The target is a TIGR02450 family Trp-rich protein from Ferrimonas. Its site is a surface made mostly of strands, with neighbouring loops and the edge of a helix, where aromatic and aliphatic side chains lie among charged ones.

Target sequence: MNVFPESQLHLSKWTAYSAVNDDTHFWVTYTFTDSHGHVTRVGLQGVNNRVPIELRTEELQDSDRWHMGWV

The starting binder is an antibody Fv: VH: EVQLVQSGAEVKKPGSSVKVSCKASGGTLKDVSVSWVRQAPGQGLEWMGVIFLISGKTNYAQKFQGRVTITADESTSTAYMELSSLRSEDTAVYYCARSGNPEALYTTAYWGQGTLVTVSS VL: NFMLTQPHSVSESPGKTVTISCTRSSGRIDSNAVQWYQQRPGSAPTTVIYEDDKRPSGVPDRFSGSIDSSSNSASLTISGLKTEDEADYYCQSFDTYTAGLVFGGGTKLTVL

Residues are numbered sequentially along each chain, not by an antibody convention. All structures and effects on binding described here are computed predictions, and none comes from an experiment.

Variant 1 combines heavy-chain F52->Y in CDR-H2 with light-chain S31->T in CDR-L1. The phenylalanine rests against target V51 and P52, and the serine hydrogen-bonds to target R56. Predicted affinity rises, and this becomes the running best. Both new residues keep those contacts, and T31 adds a backbone hydrogen bond to target R41. Heavy-chain Y106 now meets target F32 and light-chain N32 meets target E54, while heavy-chain K57 loses its salt bridge to target D22. A closer fit over the strands may be the reason, though neither swap can be credited alone.

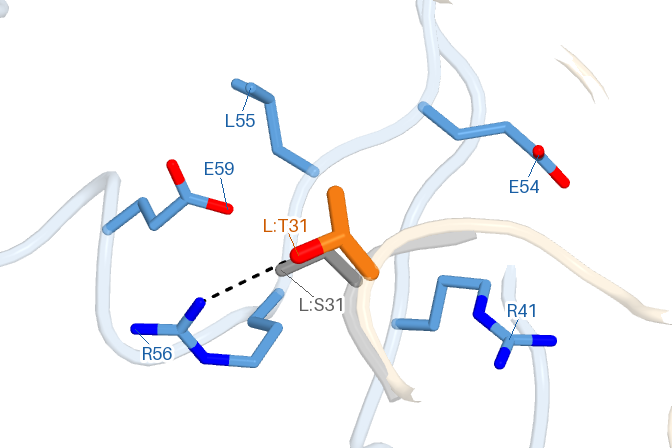
Light-chain S31->T near target R41, E54 and R56, with the old side chain gray, the new one orange and target residues blue. Each close-up shows one of several predicted models, with close polar atoms joined by dashes; some don't hold up in repeat predictions, and the text doesn't count them.

Variant 2 makes light-chain T96->N in CDR-L3. The threonine lies against target I53, hydrogen-bonds to the backbone of target E54 and uses its own backbone to bond with target N21. Computed binding goes up sharply, and the swap is carried forward. Asparagine makes the same contacts. Nearby, light-chain D30 gains a salt bridge to target R56, while light-chain R28, T31 and Y97 lose their links to target E58, R56 and V20, respectively. The amide may suit the strand's backbone better, but the contacts do not explain so large a gain.

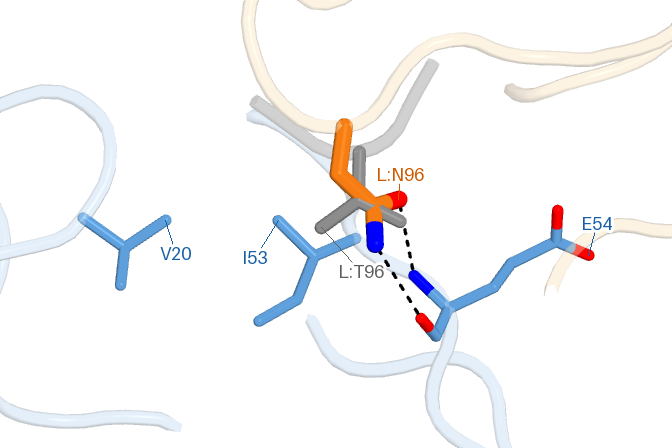
Light-chain T96->N with target V20, I53 and E54.

Variant 3 pairs heavy-chain Y106->W in CDR-H3 with light-chain E51->R in CDR-L2. The tyrosine touches target F32 and E54; the glutamate hydrogen-bonds to target Y30 and lies against both Y30 and F32. The pair ranks worse than the running best. Tryptophan adds contact with target G43 and P52 and a hydrogen bond to E54, and arginine keeps the glutamate's partners. The extra bulk or the reversed charge may carry a cost that the contacts do not reveal.

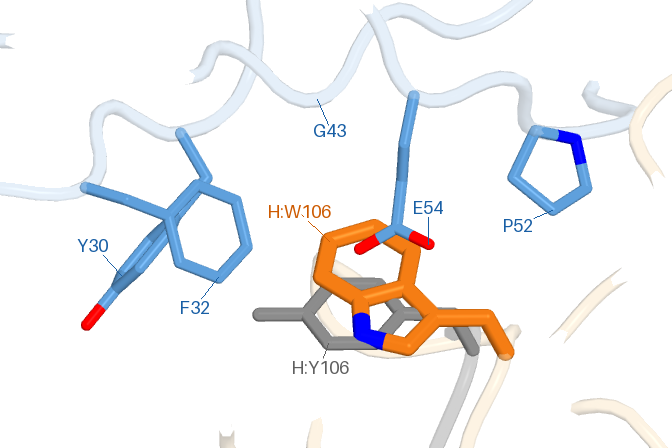
Heavy-chain Y106->W with target Y30, F32, G43, P52 and E54.

Variant 4 tries heavy-chain Y106->N with light-chain N96->Y. The tyrosine being replaced sits on target F32 and E54, and the asparagine engages target N21, I53 and the E54 backbone. Predicted affinity falls steeply. The binder cannot be placed reliably, so there are no new contacts to read. Removing a ring from CDR-H3 could leave a gap, and adding one to CDR-L3 could crowd the strand.

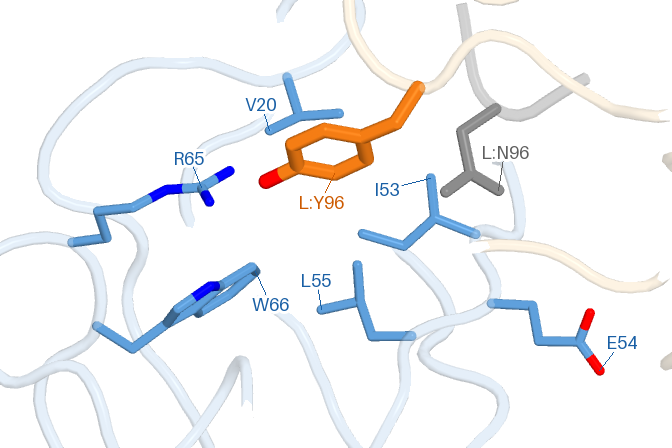
Light-chain N96->Y with target residues including V20, I53, E54 and W66.

Variant 5 changes CDR-L1 through light-chain R28->S and T31->S. The arginine lies against target R56 despite their shared positive charge, and the threonine's backbone bonds to target R41. These swaps are predicted to impair binding. S28 hydrogen-bonds to target R56 and S31 to target E59, but the bond from position 31 to R41 is gone, as is the salt bridge from light-chain D30 to R56. Relieving the like-charge pairing apparently does not repay what the loop gives up.

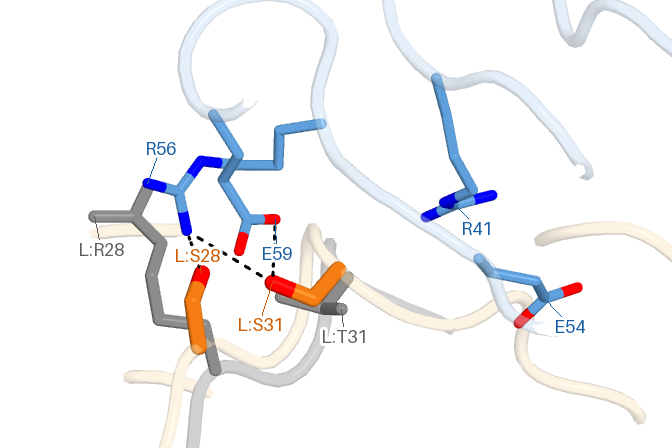
Light-chain T31->S and R28->S with target R41, E54, R56 and E59.

Variant 6 alters adjacent CDR-H3 residues, heavy-chain L105->P and Y106->F. The leucine touches target P52, and the tyrosine target F32 and E54. It ranks better and takes over as the running best. Proline stays on P52, while phenylalanine spreads across target F32, G43, P52 and E54. Light-chain K54 gains a bond to the target T33 backbone, and light-chain F94 reaches target E54. Heavy-chain S55 shifts its packing from target N49 to R50, and heavy-chain P102 loses a backbone bond to target Q45. Proline restricts the backbone and may hold the loop in a useful shape, but this pair alone cannot separate the effects.

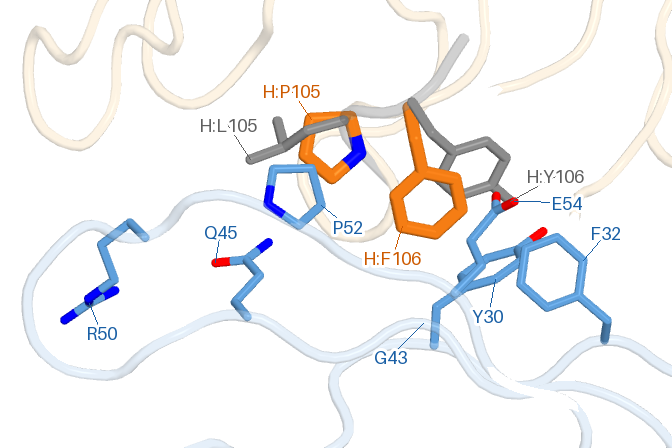
Heavy-chain Y106->F and L105->P with target residues including F32, G43, P52 and E54.

Variant 7 restores the hydroxyl, heavy-chain F106->Y, on the ring that covers target F32, G43, P52 and E54. Computed binding holds about level, so F106 stays. Tyrosine keeps these partners, touches target I53 and hydrogen-bonds to the target L44 backbone. That bond may only repay the cost of taking the hydroxyl out of water. Since either ring serves, the previous gain probably comes from heavy-chain P105.

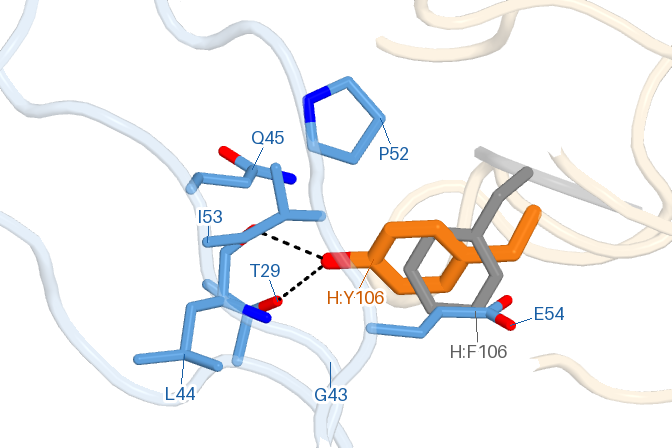
Heavy-chain F106->Y with target residues including G43, L44, P52, I53 and E54.

Variant 8 joins light-chain N32->H in CDR-L1 with light-chain N96->D. N32 touches and hydrogen-bonds to target E54, while N96 engages that residue's backbone along with target N21 and I53. The result ranks far worse, and no dependable bound arrangement emerges. Aspartate would bring a negative charge near E54 and remove the amide's hydrogen-bond donor, and histidine may fit poorly. Either could be responsible.

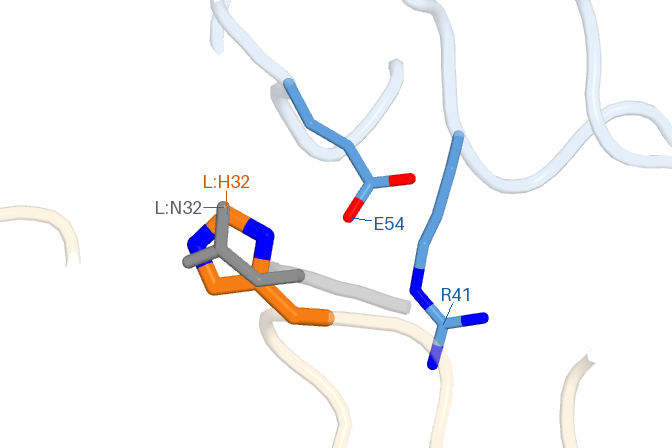
Light-chain N32->H with target R41 and E54.

Variant 9 lengthens an acidic side chain, light-chain D30->E. The aspartate forms a salt bridge with target R56, and its backbone bonds to target R41. Predicted affinity is essentially unchanged, and the running best keeps D30. Glutamate retains the backbone bond and still lies against R56, but without the salt bridge, which suggests that this charge pair contributes little.

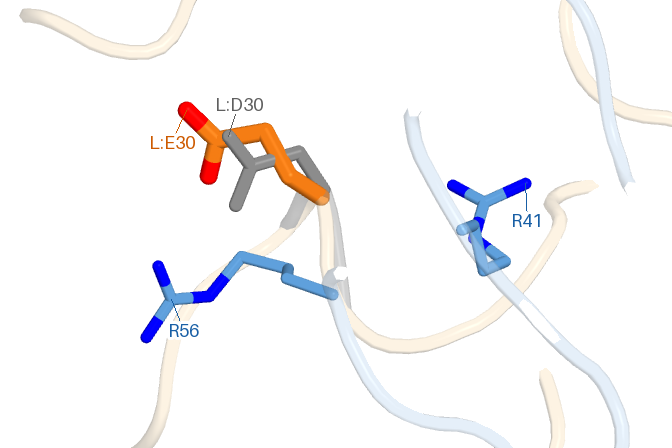
Light-chain D30->E with target R41 and R56.

Variant 10 carries light-chain R28->K and, in CDR-L3, light-chain A99->E. The arginine leans on target R56, and the alanine only grazes target N21, V51 and P52. Computed binding goes down a long way. Lysine behaves much as arginine does, while glutamate hydrogen-bonds to target N21 and N49 and presses against N21 and V51. Meanwhile heavy-chain Y52 and light-chain F94 come off target P52, and heavy-chain S55 loses its bond to the N49 backbone. The larger residue at 99 plausibly displaces its neighbours, although it is not tested alone.

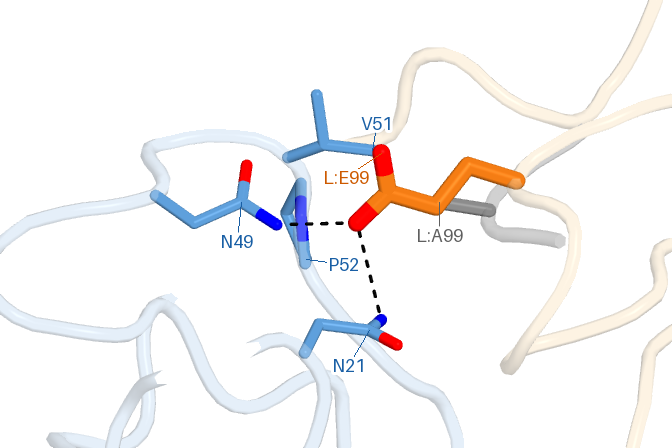
Light-chain A99->E with target N21, N49, V51 and P52.

Variant 11 puts leucines into CDR-H2 with heavy-chain Y52->L and I54->L. The tyrosine covers target V51 and P52, and the isoleucine rests on target R50. Predicted affinity falls. L52 reaches only P52, L54 finds no lasting partner, and heavy-chain S55 loses its bond to the target N49 backbone. Leucine is hydrophobic too, so side-chain shape seems to matter on this patch.

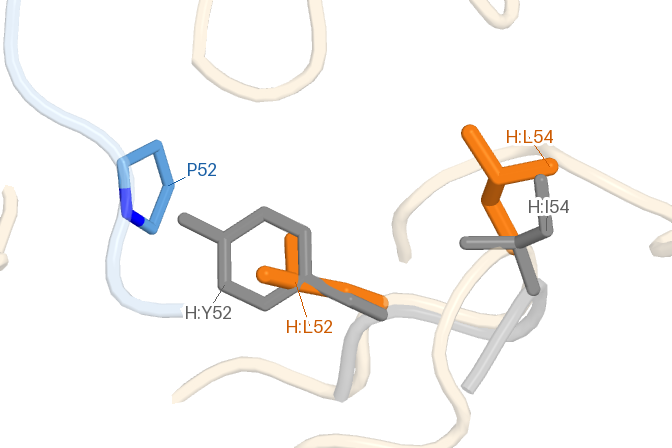
Heavy-chain Y52->L and I54->L near target P52, with the old binder laid onto the new pose.

Variant 12 combines light-chain N32->H with light-chain E51->Q. The asparagine bonds to target E54; the glutamate bonds to target Y30 and contacts Y30 and F32. Together the swaps are predicted to impair binding severely. Histidine still bonds to E54 and adds a backbone bond to target R41, but glutamine makes no consistent contact. Heavy-chain A104 leaves target Y30 and heavy-chain F106 leaves target F32 and G43, while other heavy-chain residues pick up target Y30 and N49. A loosened hold on the aromatic patch may explain the loss, and either swap could cause it.

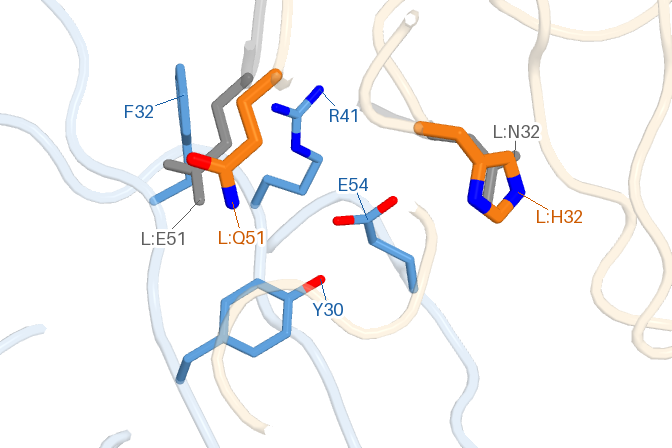
Light-chain N32->H and E51->Q with target Y30, F32, R41 and E54.

Variant 13 makes light-chain Y97->F in CDR-L3, where the tyrosine just brushes target N21. It ranks about level with the running best and is not adopted. Phenylalanine has the same marginal contact, so the hydroxyl appears dispensable at this edge of the interface.

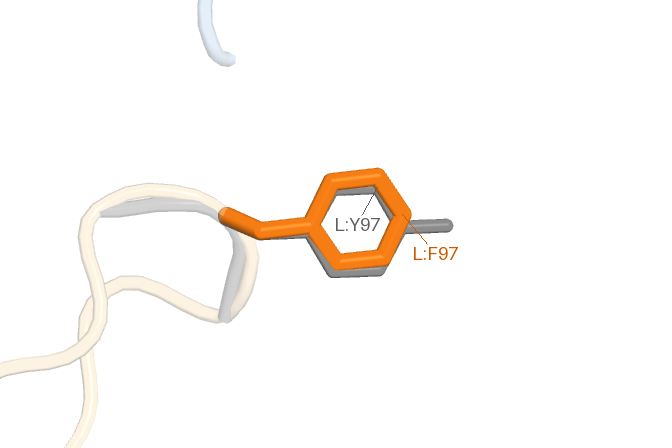
Light-chain Y97->F, with no target residue close enough to be drawn.

Variant 14 introduces light-chain N32->W and A99->K. The asparagine hydrogen-bonds to target E54, and the alanine sits at the fringe of target N21, V51 and P52. Predicted affinity falls sharply. The modelled complex is too uncertain for contacts to be assigned. Both replacements are much larger than the originals, so crowding at one or both positions is a reasonable guess.

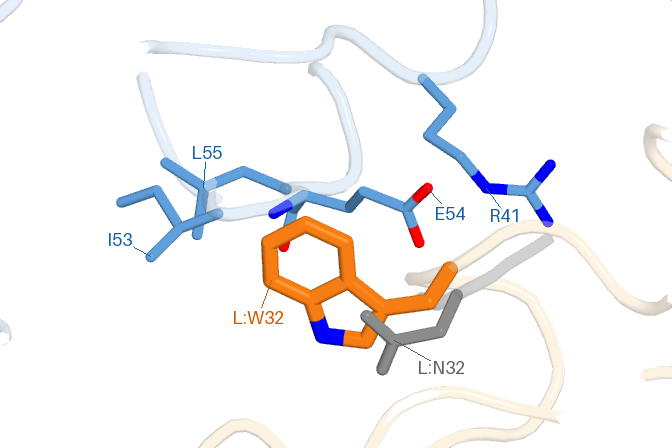
Light-chain N32->W near target R41, I53, E54 and L55, with the variant laid onto the earlier design's pose.

Variant 15 exchanges aromatics through heavy-chain Y52->F and light-chain Y97->W. The first tyrosine lies on target V51 and P52, and the second skims target N21. Computed binding goes down. F52 keeps P52 but loses V51, W97 remains peripheral, and light-chain F94 slips off target E54. The missing hydroxyl or the bulkier tryptophan may alter how the binder sits.

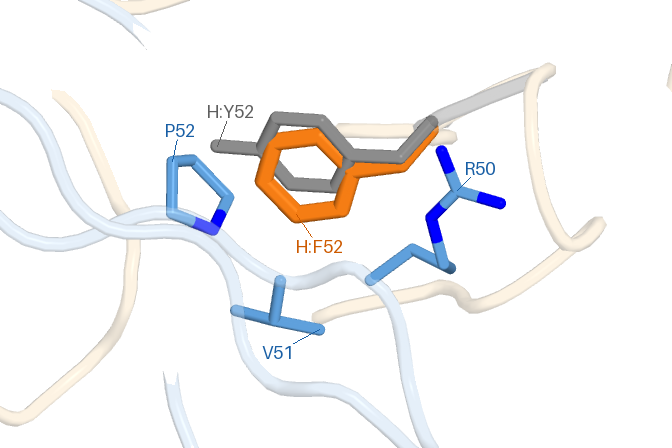
Heavy-chain Y52->F with target R50, V51 and P52.

Variant 16 has a single swap, light-chain N32->S, at the residue that lies against target E54 and hydrogen-bonds to it. It ranks far worse. Serine scarcely reaches target R41 and E54. Light-chain T31 also loses its backbone bond to R41, and both heavy-chain F106 and light-chain A33 lose target F32. Here the loss belongs to position 32 alone. Serine is probably too short to hold E54, and that link seems to help seat both CDR-L1 and CDR-H3.

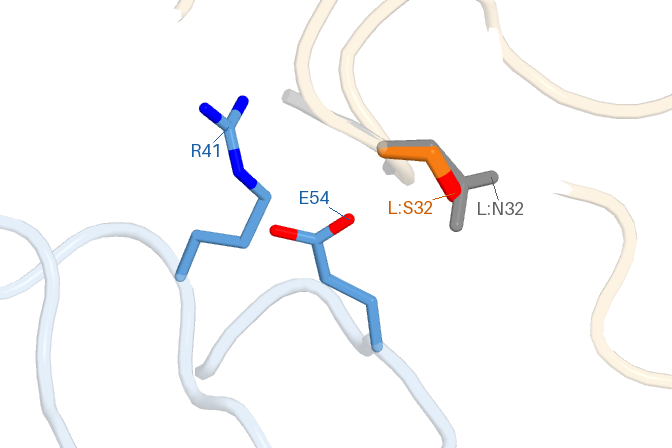
Light-chain N32->S with target R41 and E54.

Variant 17 pairs heavy-chain Y52->F with light-chain R28->S. The tyrosine contacts target V51 and P52, and the arginine target R56. The combination is predicted to impair binding. F52 keeps both partners this time, S28 hardly meets R56, and light-chain F94 again loses target E54. Each swap has now appeared in two lower-ranked pairs, which hints that the tyrosine and the arginine are useful without isolating either.

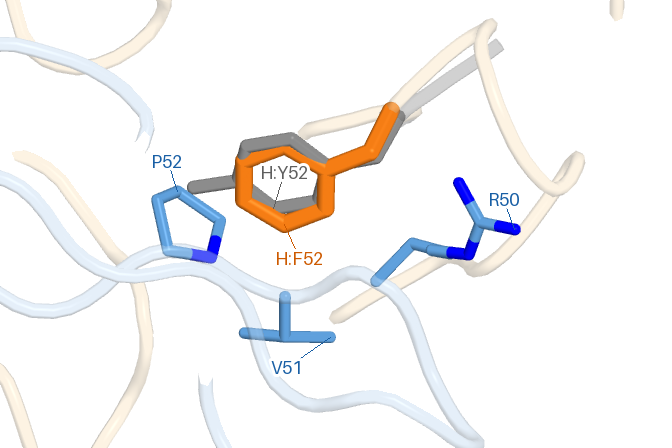
Heavy-chain Y52->F beside target R50, V51 and P52.

The best design overall is variant 6, which ranks far better than the start and has a confidently predicted interface. It carries heavy-chain F52->Y, L105->P and Y106->F, with light-chain S31->T and T96->N.

Final sequence: VH: EVQLVQSGAEVKKPGSSVKVSCKASGGTLKDVSVSWVRQAPGQGLEWMGVIYLISGKTNYAQKFQGRVTITADESTSTAYMELSSLRSEDTAVYYCARSGNPEAPFTTAYWGQGTLVTVSS VL: NFMLTQPHSVSESPGKTVTISCTRSSGRIDTNAVQWYQQRPGSAPTTVIYEDDKRPSGVPDRFSGSIDSSSNSASLTISGLKTEDEADYYCQSFDNYTAGLVFGGGTKLTVL

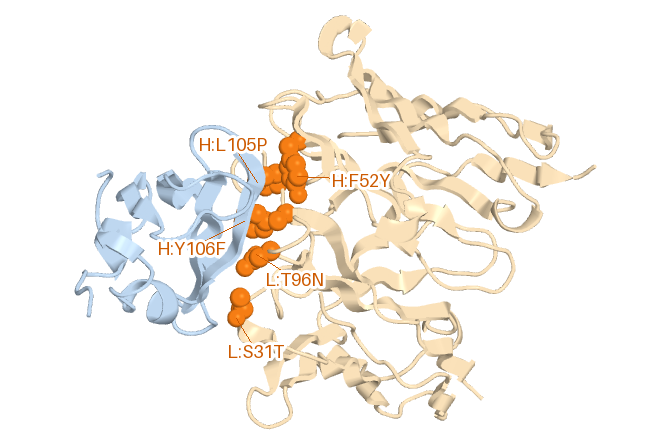
The whole final complex, with the target pale blue, the binder pale orange and side chains that differ from the start as orange spheres.

The predictions favor, above all, a binder that holds target E54 with neutral amides. Light-chain N32 hydrogen-bonds to that residue, and light-chain N96 bonds to its backbone while resting on target I53. Single swaps support both, with asparagine ranking far above serine at 32 and far above threonine at 96. In CDR-H3 they favor proline at heavy-chain 105 against target P52, followed by phenylalanine or tyrosine at 106 across target F32, G43, P52 and E54.

Other preferences rest on paired swaps and are less certain. These are heavy-chain Y52 and I54 over target R50 to P52, light-chain E51 at target Y30 and F32, light-chain R28 and T31 beside target R56 and R41, and a small residue at light-chain 99. Light-chain 30 accepts either acidic residue, and light-chain 97 either tyrosine or phenylalanine.

The predictions argue against shortening light-chain 32 and, more tentatively, against bulk at light-chain 32, 96 or 99, an acid at light-chain 96, removing the acid at light-chain 51, or losing the ring at heavy-chain 106. Extra hydrogen bonds alone do not reliably raise predicted affinity, particularly when they come at the expense of packing around target F32 and P52.